The binder covered a surface of a lipocalin-like domain-containing protein made up of neighbouring strands, the loops beside them and a short helix. Acidic side chains lay there among exposed hydrophobic ones.

Target sequence: MKKSIIFCALLVLFCSCSNDNIKAVTTDYQGKWELYQMSGNIPNGETTGAAMEWQEYYFFNTDGSFTKSRTRNGTKTEISGTYIITKIQEESFLELTYKTNSELIGSCYGNNKEELTILPNSVLSSSWKNCDGPGLEYKKTN

Starting design, an 81-residue minibinder: MTVKELVENPEKYNVYLRPPSGKDKEGKEFDQAFVTLTKEEYEELMADKEKNGEKTKGIHARENKEKGTVFVQIFYYVPKQ

A model of the two together, with the target as the first chain:
């Protein structure tokens, strides 16, 4: 009885650790997130729609991978990586890791990583503005 | 309270230090600290922004009015060596 209970408890702990580390992040954020607003990088405030300097989206996949696509001056560039969800205090973030270095990475870190703050109303906000980059806000479109 | 007090006493104030440093456009290195404060504590922190601003690059905050708390992201410069 006691031996079986202890053994079962240890097995549950090991199973929980191995499987719960790969959560279904895919259902919460899966899909296309389009840049809808730029700010701080242009005189006199925010731009939206076709007025933005470039067009851009993320596509987050169910397997924890993502792509980032930017269209600028008619040229589309695309890069990819993986993402996880990180919770700090009561706030949540998407932490992106890119496969290669790229000009498309909007980050203060200099290490092929990017961070998006998860805001209410299905908005993602780039952390790039924290090091004098542009303010970039994304909405889920599908 | 002050930015210096928070980042130097993270266990006392339950501050989360994010050590991946950033660099601004001038190449100055900065670190990040995240903390949840009461509204009163946040107002105290912001009441002397110039005193905090000596080494402070920026402070971003989001209020939770229902809890009476403020999530604060502090970006502060590391000493150059």
């Amino acid at each position: 009885m006691k031996k079986s209970i202890i053994f079962c408890a240890l097995l549950v702990l090991f199973c929980s650790c191995s499987n719960d580390n790969i959560k279904a992040v895919t259902t919460d954020y899966q899909g296309k997130w389009e840049l809808y607003q730029m700010s701080g990088n242009i005189p006199n405030g925010e731009t939206t729609g076709a007025a933005m300097e470039w067009q851009e989206y993320y596509f987050f996949n169910t397997d924890g991978s993502f792509t980032k696509s930017r269209t600028r001056n008619g040229t589309k560039t695309e890069i990819s990586g993986t993402y996880i969800i990180t919770k700090i205090q009561e706030e949540s973030f998407l932490e992106l890791t890119y496969k290669t270095n790229s000009e498309l990475i909007g980050s203060c870190y200099g290490n092929n990583k990017e961070e998006l703050t998860i805001l209410p109303n299905s908005v993602l906000s780039s952390s790039w503005k924290n090091c004098d980059g542009p303010g970039l806000e994304y909405k889920k479109t599908n | 309270m002050t930015v210096k007090e928070l980042v130097e006493n993270p266990e006392k104030y339950n501050v989360y230090l994010r050590p991946p440093s950033g660099k601004d456009k001038e190449g100055k290195e900065f670190d990040q600290a995240f903390v949840t404060l009461t509204k009163e504590e946040y107002e105290e922190l912001m009441a002397d922004k110039e005193k905090n601003g000596e080494k402070t690059k920026g402070i971003h905050a989001r209020e939770n009015k229902e809890k009476g708390t403020v999530f604060v992201q502090i970006f502060y410069y590391v000493p150059k060596q």

All structures and binding changes described here were computed, and none was observed experimentally. Each step was made on the working design, the best so far, and compared with it. Edited positions are always the binder's, and the residues they touched are the target's.

Step 1 combined G22Q, F30L, F71Y and Q73L. Loop residue G22 had grazed target C108. On the strands, F30 had rested on C108 and C131, F71 on Q89, E91 and F93, and Q73 had brushed F93. The set was predicted to disfavor binding. No reliable pose emerged, so the loss could not be traced to particular contacts.

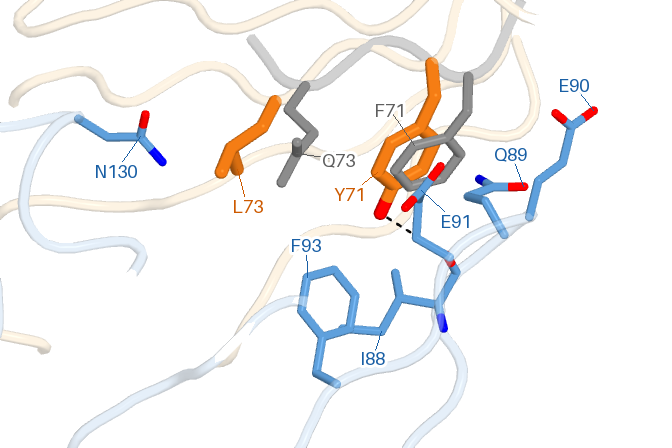
F71Y and Q73L near target I88, Q89, E91 and F93, with old side chains gray, new ones orange and target residues blue. In every panel, a dashed line is a polar contact in that particular model; the description keeps to bonds found in a majority of the models.

Step 2 introduced A47K in the binder's second helix, where alanine had made no lasting target contact. Predicted affinity held steady. Lysine made no lasting contact either, which probably explained the indifference, and the edit was not kept.

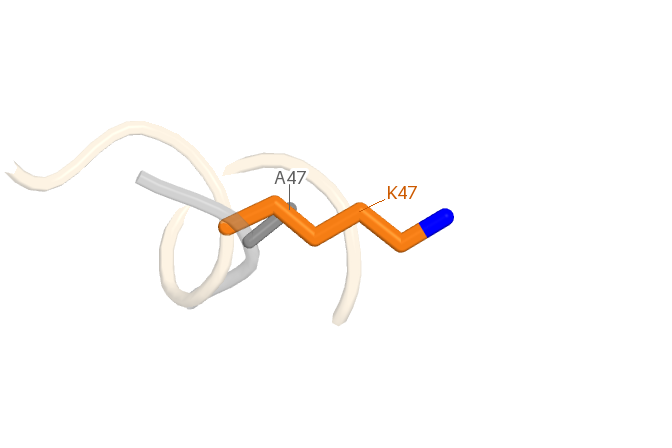
A47K, with the old binder overlaid on the new pose and no target residue close enough to draw.

Step 3 made R18Y, F34I, K57M and R62H. Loop residue R18 had lain against target I88 and formed salt bridges with E95 and E115. On the strands, F34 had covered I88 and F93, K57 had touched C131 and paired with D132, and R62 had touched L119 and paired with E91. The modelled association was weaker than in the working design, and the pose uncertain. Removing three positive charges that faced carboxylates was a plausible cause.

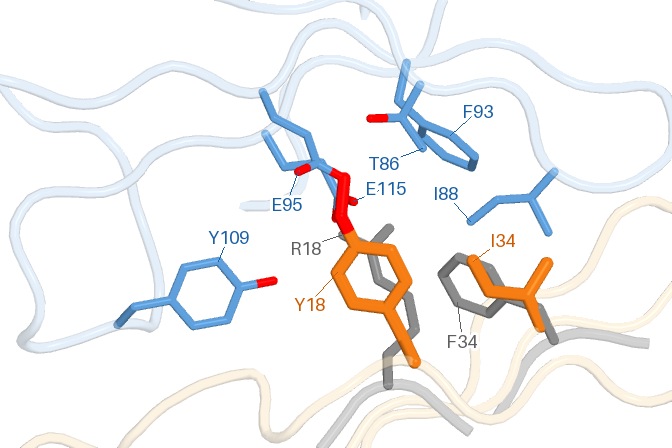
R18Y and F34I near target I88, F93, E95 and E115.

Step 4 tested K25Y, at a loop lysine that had leaned on target D132. The variant was predicted to bind about equally well and was not adopted. Tyrosine found no stable partner, binder K57 lost its salt bridge to D132, and binder T36 gained a backbone hydrogen bond to Q89. These changes may have offset one another.

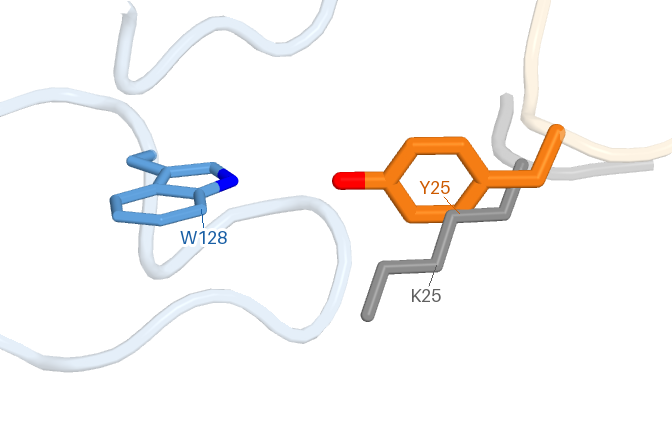
K25Y near target W128, with the old binder overlaid on the new pose.

Step 5 brought together R18V, S21R, R62Q and F75Y. The two arginines had paired with target E95, E115 and E91, loop residue S21 had skimmed C108 and Y109, and F75, on the third strand, had met N130. Computed binding was impaired, and the binder could not be placed with confidence. As in step 3, both arginines were gone, again suggesting that their charges mattered.

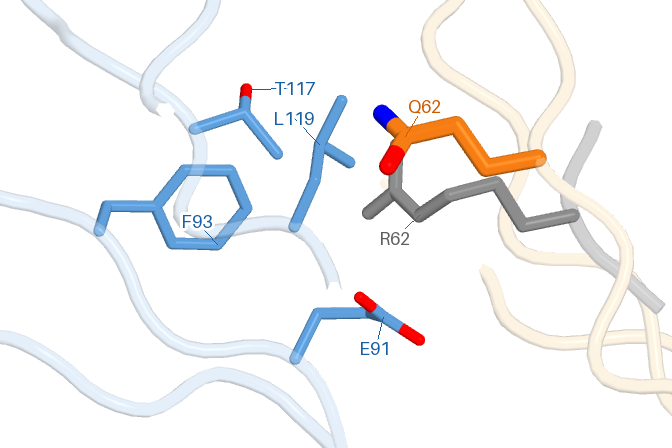
R62Q near target E91, F93, T117 and L119.

Step 6 comprised Y16L, S21M, K25I and H60R. In the loop, Y16 had rested on target I88, S21 had grazed C108 and Y109, and K25 had touched D132. H60, on the second strand, had hydrogen-bonded to N130. Together the edits disfavored binding in the model. Without a dependable pose, the cause remained open.

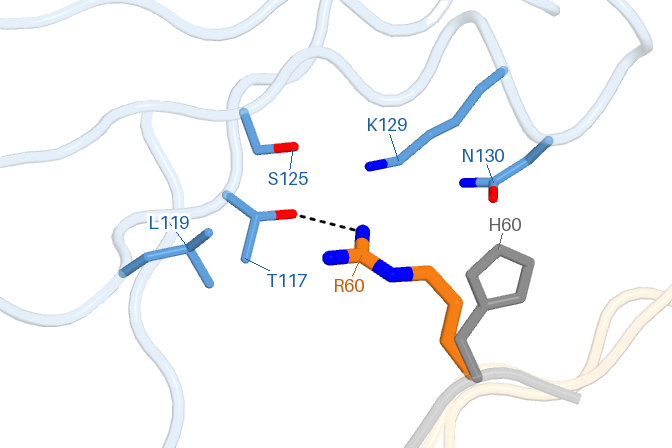
H60R near target T117, L119, K129 and N130.

Step 7 made F30L alone, replacing the first-strand ring that had lain on target C108 and C131. Predicted affinity rose, and the variant became the working design. L30 packed against Y109 and formed a backbone hydrogen bond with it. The preceding binder loop also engaged: S21 settled on Y109, K23 made a backbone-to-backbone hydrogen bond with G110, and K25 bonded to the backbone of S107. Leucine, still hydrophobic but less bulky, probably let the two loops fit together more closely. The loss in step 1 therefore seemed to stem from the other edits or from the combination.

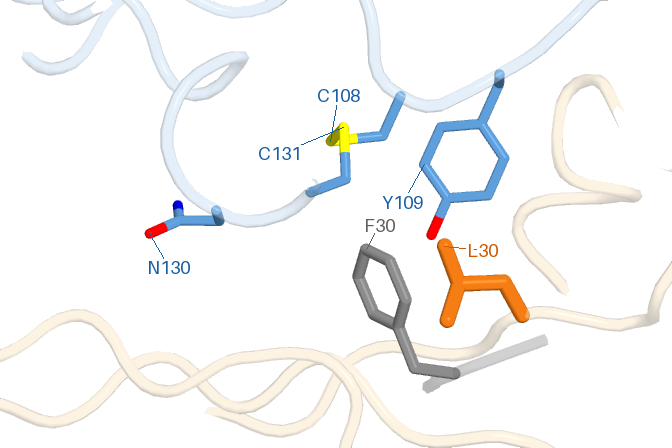
F30L near target C108, Y109, N130 and C131.

Step 8 combined Y16L, S21G, Q73R and F75Y. Y16 had contacted target I88, S21 had engaged Y109 and N111, Q73 had hydrogen-bonded to E115, and F75 had spanned C108, Y109 and N130. The computed interaction was weaker than in the working design. L16 still touched I88, G21 barely reached C108, and Y75 held only N130, now with a hydrogen bond. R73 lay on F93 and paired with E115, while binder R18 lost that salt bridge and F34 left F93. The new arginine may simply have competed with R18, as the grip on Y109 loosened.

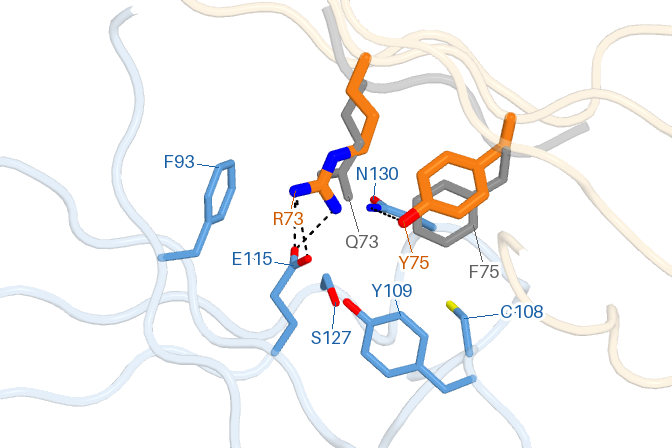
F75Y and Q73R near target F93, C108, Y109, E115 and N130.

Step 9 paired H60F with R62K on the second strand. H60 had lain against target K129 and N130, and R62 had touched L119 and paired with E91. This variant was predicted to bind better, and both edits were carried forward. F60 rested on T117, and K62 packed along E91 while preserving the salt bridge, although binder F75 lost touch with Y109. A nonpolar ring may have suited the threonine's methyl group, but neither edit was tested alone.

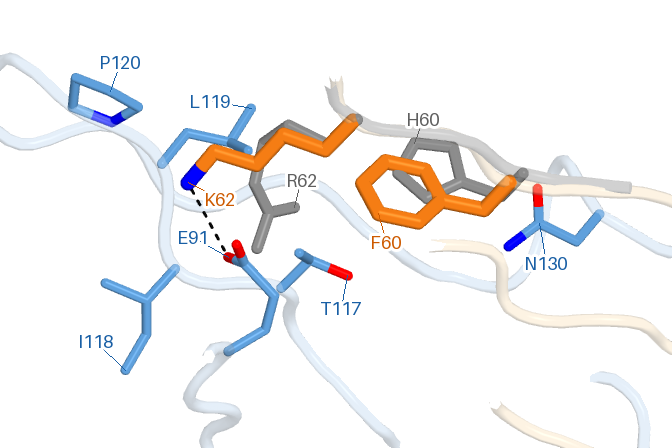
R62K and H60F near target E91, T117, L119 and P120, with the old binder overlaid on the new pose.

Step 10 made Y16S, L30M, D31L and Q32N. Y16 had rested on target I88, and the three strand residues had all faced Y109, L30 and Q32 with hydrogen bonds and D31 only marginally. Modelled binding was severely impaired. S16 turned to Q89, M30 moved to C108, L31 found no partner, and N32 kept its hydrogen bond. Binder S21 and K25 also came off Y109, so uncovering that ring and I88 probably outweighed a few gains elsewhere.

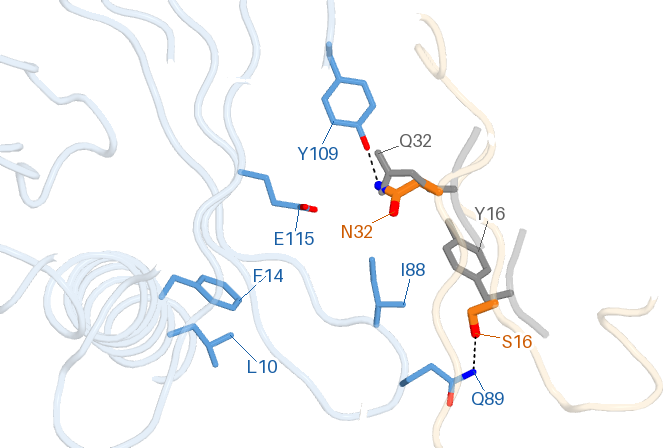
Y16S and Q32N near target I88, Q89, Y109 and E115.

Step 11 introduced Y16N, R18F, K25L and F71A. Y16 had covered target I88, R18 had bridged E95 and E115, K25 had held S107 and Y109, and F71 had lain on E91 and F93. The set was predicted to disfavor binding strongly, and it gave no credible pose. Removing two contacting rings and two positive charges at once offered several possible causes.

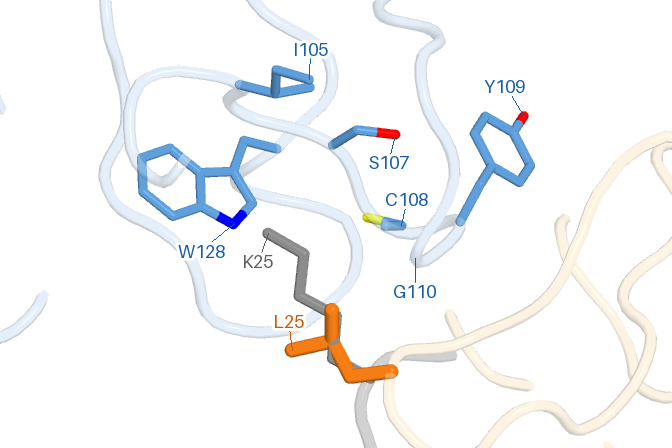
K25L near target S107, C108, Y109 and G110.

Step 12 joined K57R and F75P. K57 had touched target C131 and paired with D132, and F75 had packed against C108 and N130. Computed affinity fell sharply. The binder shifted, with R57 reaching target G40, N41 and G133 and P75 scarcely meeting N130. Binder R18 lost E95, S21 lost Y109, and D24 came near the like-charged D132. Proline lacks the backbone NH used in strand pairing and may have distorted the binder's sheet.

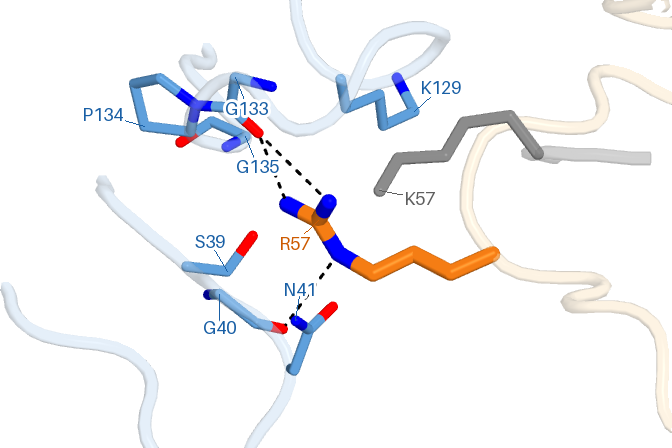
K57R near target G40, N41 and G133, with the old binder overlaid on the new pose.

Step 13 comprised Y16R, L17M, L30V and V35T. Y16 had contacted target I88 and L30 had engaged Y109, whereas L17 had no regular partner and V35 only brushed Q89. The predicted association was far weaker than in the working design. R16 still lay on I88, and contacts at positions 17 and 35 were unchanged. V30, however, hardly reached Y109, and binder K25 lost both S107 and Y109. Valine may have been too short to support this arrangement.

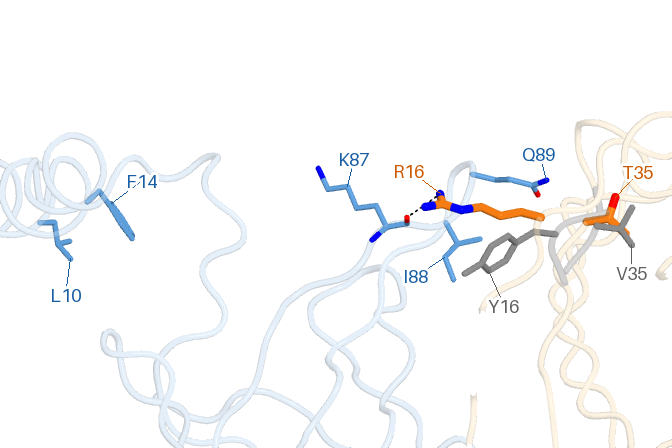
Y16R and V35T near target K87, I88 and Q89.

Step 14 combined S21K, K57R, F60W and K80I. S21 had rested on target Y109, K57 on C131 and D132, and F60 on T117, while K80, near the binder's end, had no steady contact. The variant bound better in the model and became the working design with all four edits. K21 lay along Y109, formed a salt bridge with E95 and made a backbone hydrogen bond to N111. R57 kept the D132 salt bridge and added a hydrogen bond to the C131 backbone. W60 spread over T117 and L119, and I80 remained uninvolved. Longer basic side chains and a broader ring plausibly extended the interface, though their shares could not be separated. The presence of K57R here pointed to proline as the likelier problem in step 12.

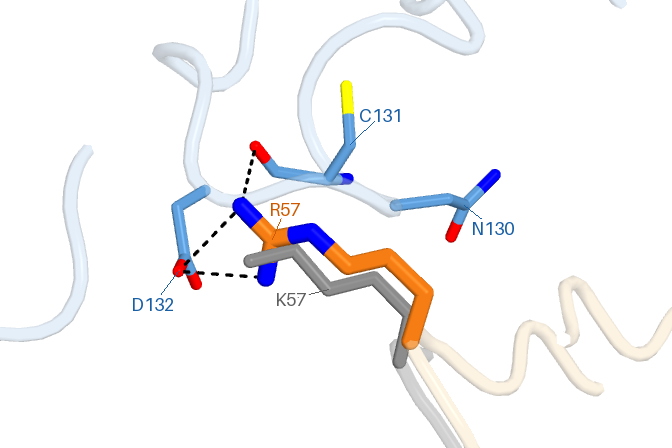
K57R near target N130, C131 and D132.

Step 15 made K21N, D24P, W60R and F71L. K21 had engaged target E95, Y109 and N111, and D24 had skirted C108 to G110. W60 had covered T117 and L119, and F71 had lain on Q89, E91 and F93. Predicted binding was greatly impaired, with no trustworthy pose. The loss of a salt bridge and two aromatic rings, or a loop stiffened by proline, could each have contributed.

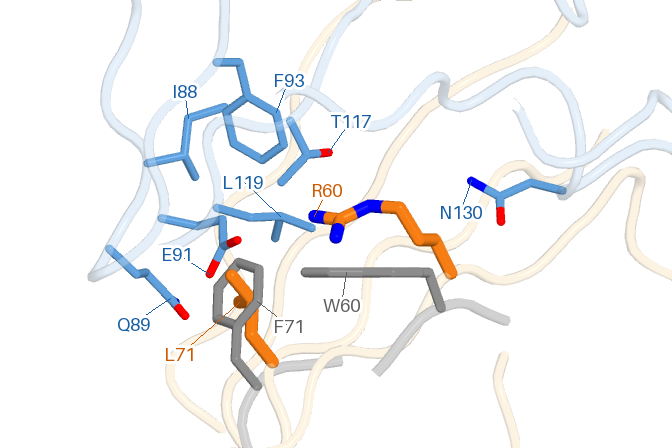
W60R and F71L near target E91, F93, T117 and L119.

Step 16 introduced R18K, K25Q, F34L and F71M. R18 had paired with target E95 and E115, K25 had held S107 and Y109, F34 had covered I88 and F93, and F71 had spanned Q89, E91 and F93. These fairly conservative edits were computed to disfavor binding markedly. K18 touched I88 but retained only the E115 salt bridge, and Q25 bonded to the backbone of S107 and Y109. L34 kept only I88 and M71 only E91, while binder L30 lost its hydrogen bond to Y109. Neither replacement reached F93, suggesting that aliphatic side chains were poor substitutes for the two rings.

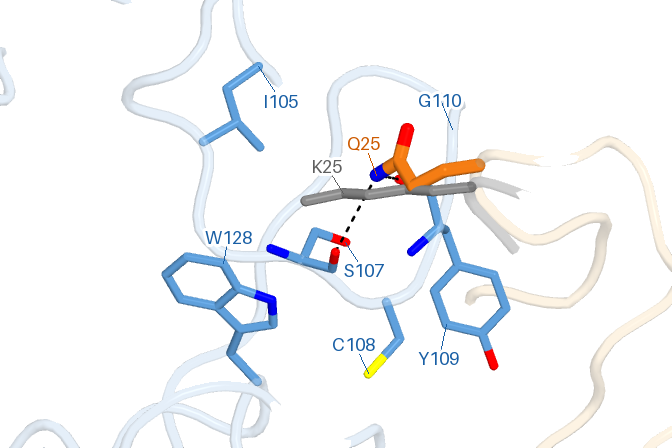
K25Q near target S107, C108, Y109 and G110.

Step 17 paired W60F with F75P. W60 had rested on target T117 and L119, and F75 on C108 and N130. Predicted affinity dropped steeply. F60 touched T117, S125 and K129, and P75 touched only N130. Binder K21 lost its salt bridge to E95, and K23 and Q32 lost their hydrogen bonds to G110 and Y109. Because F60 had served in an earlier working design, the strand proline was again the likelier cause.

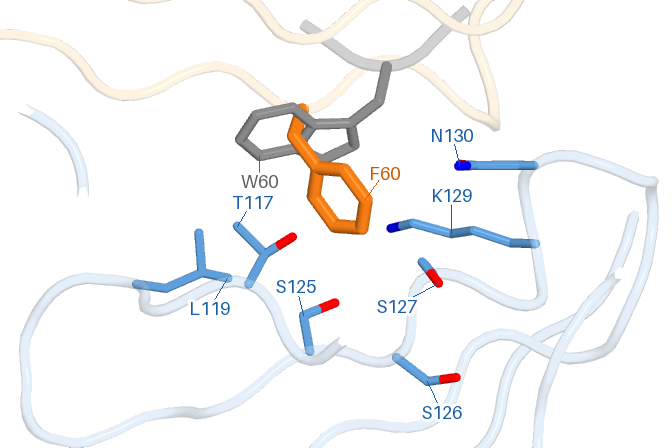
W60F near target T117, L119, S125 and K129.

The best design was that of step 14, carrying S21K, F30L, K57R, F60W, R62K and K80I. It had a confidently modelled interface and was predicted to bind far better than the starting design.

Final design: MTVKELVENPEKYNVYLRPPKGKDKEGKELDQAFVTLTKEEYEELMADKEKNGEKTRGIWAKENKEKGTVFVQIFYYVPIQ

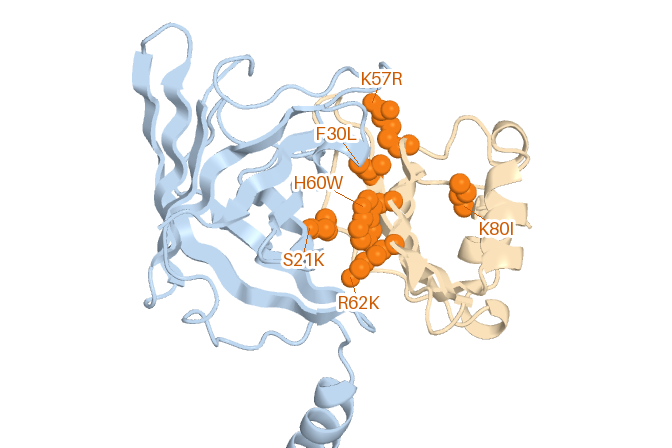
The final complex, with the target pale blue, the binder pale orange and side chains that differ from the start as orange spheres.

The predictions favored a binder that enclosed target Y109, with leucine at position 30, a hydrogen bond from Q32, and K21, K23 and K25 lying along that target loop. They favored aromatic cover elsewhere: binder Y16, F34 and F71 over target I88 and F93, W60 over T117 and L119, and F75 against C108 and N130. The target's acidic residues were best met by basic side chains, with binder R18 at E95 and E115, K21 at E95, R57 at D132, K62 at E91 and K67 at E90.

Changes to avoid, according to the predictions, were proline at position 75, loss of the charge at 18 or 62, replacement of the rings at 16, 34 and 71, and methionine or valine in place of L30. These warnings all came from combined edits and remained inferences, since only F30L produced a predicted gain in isolation.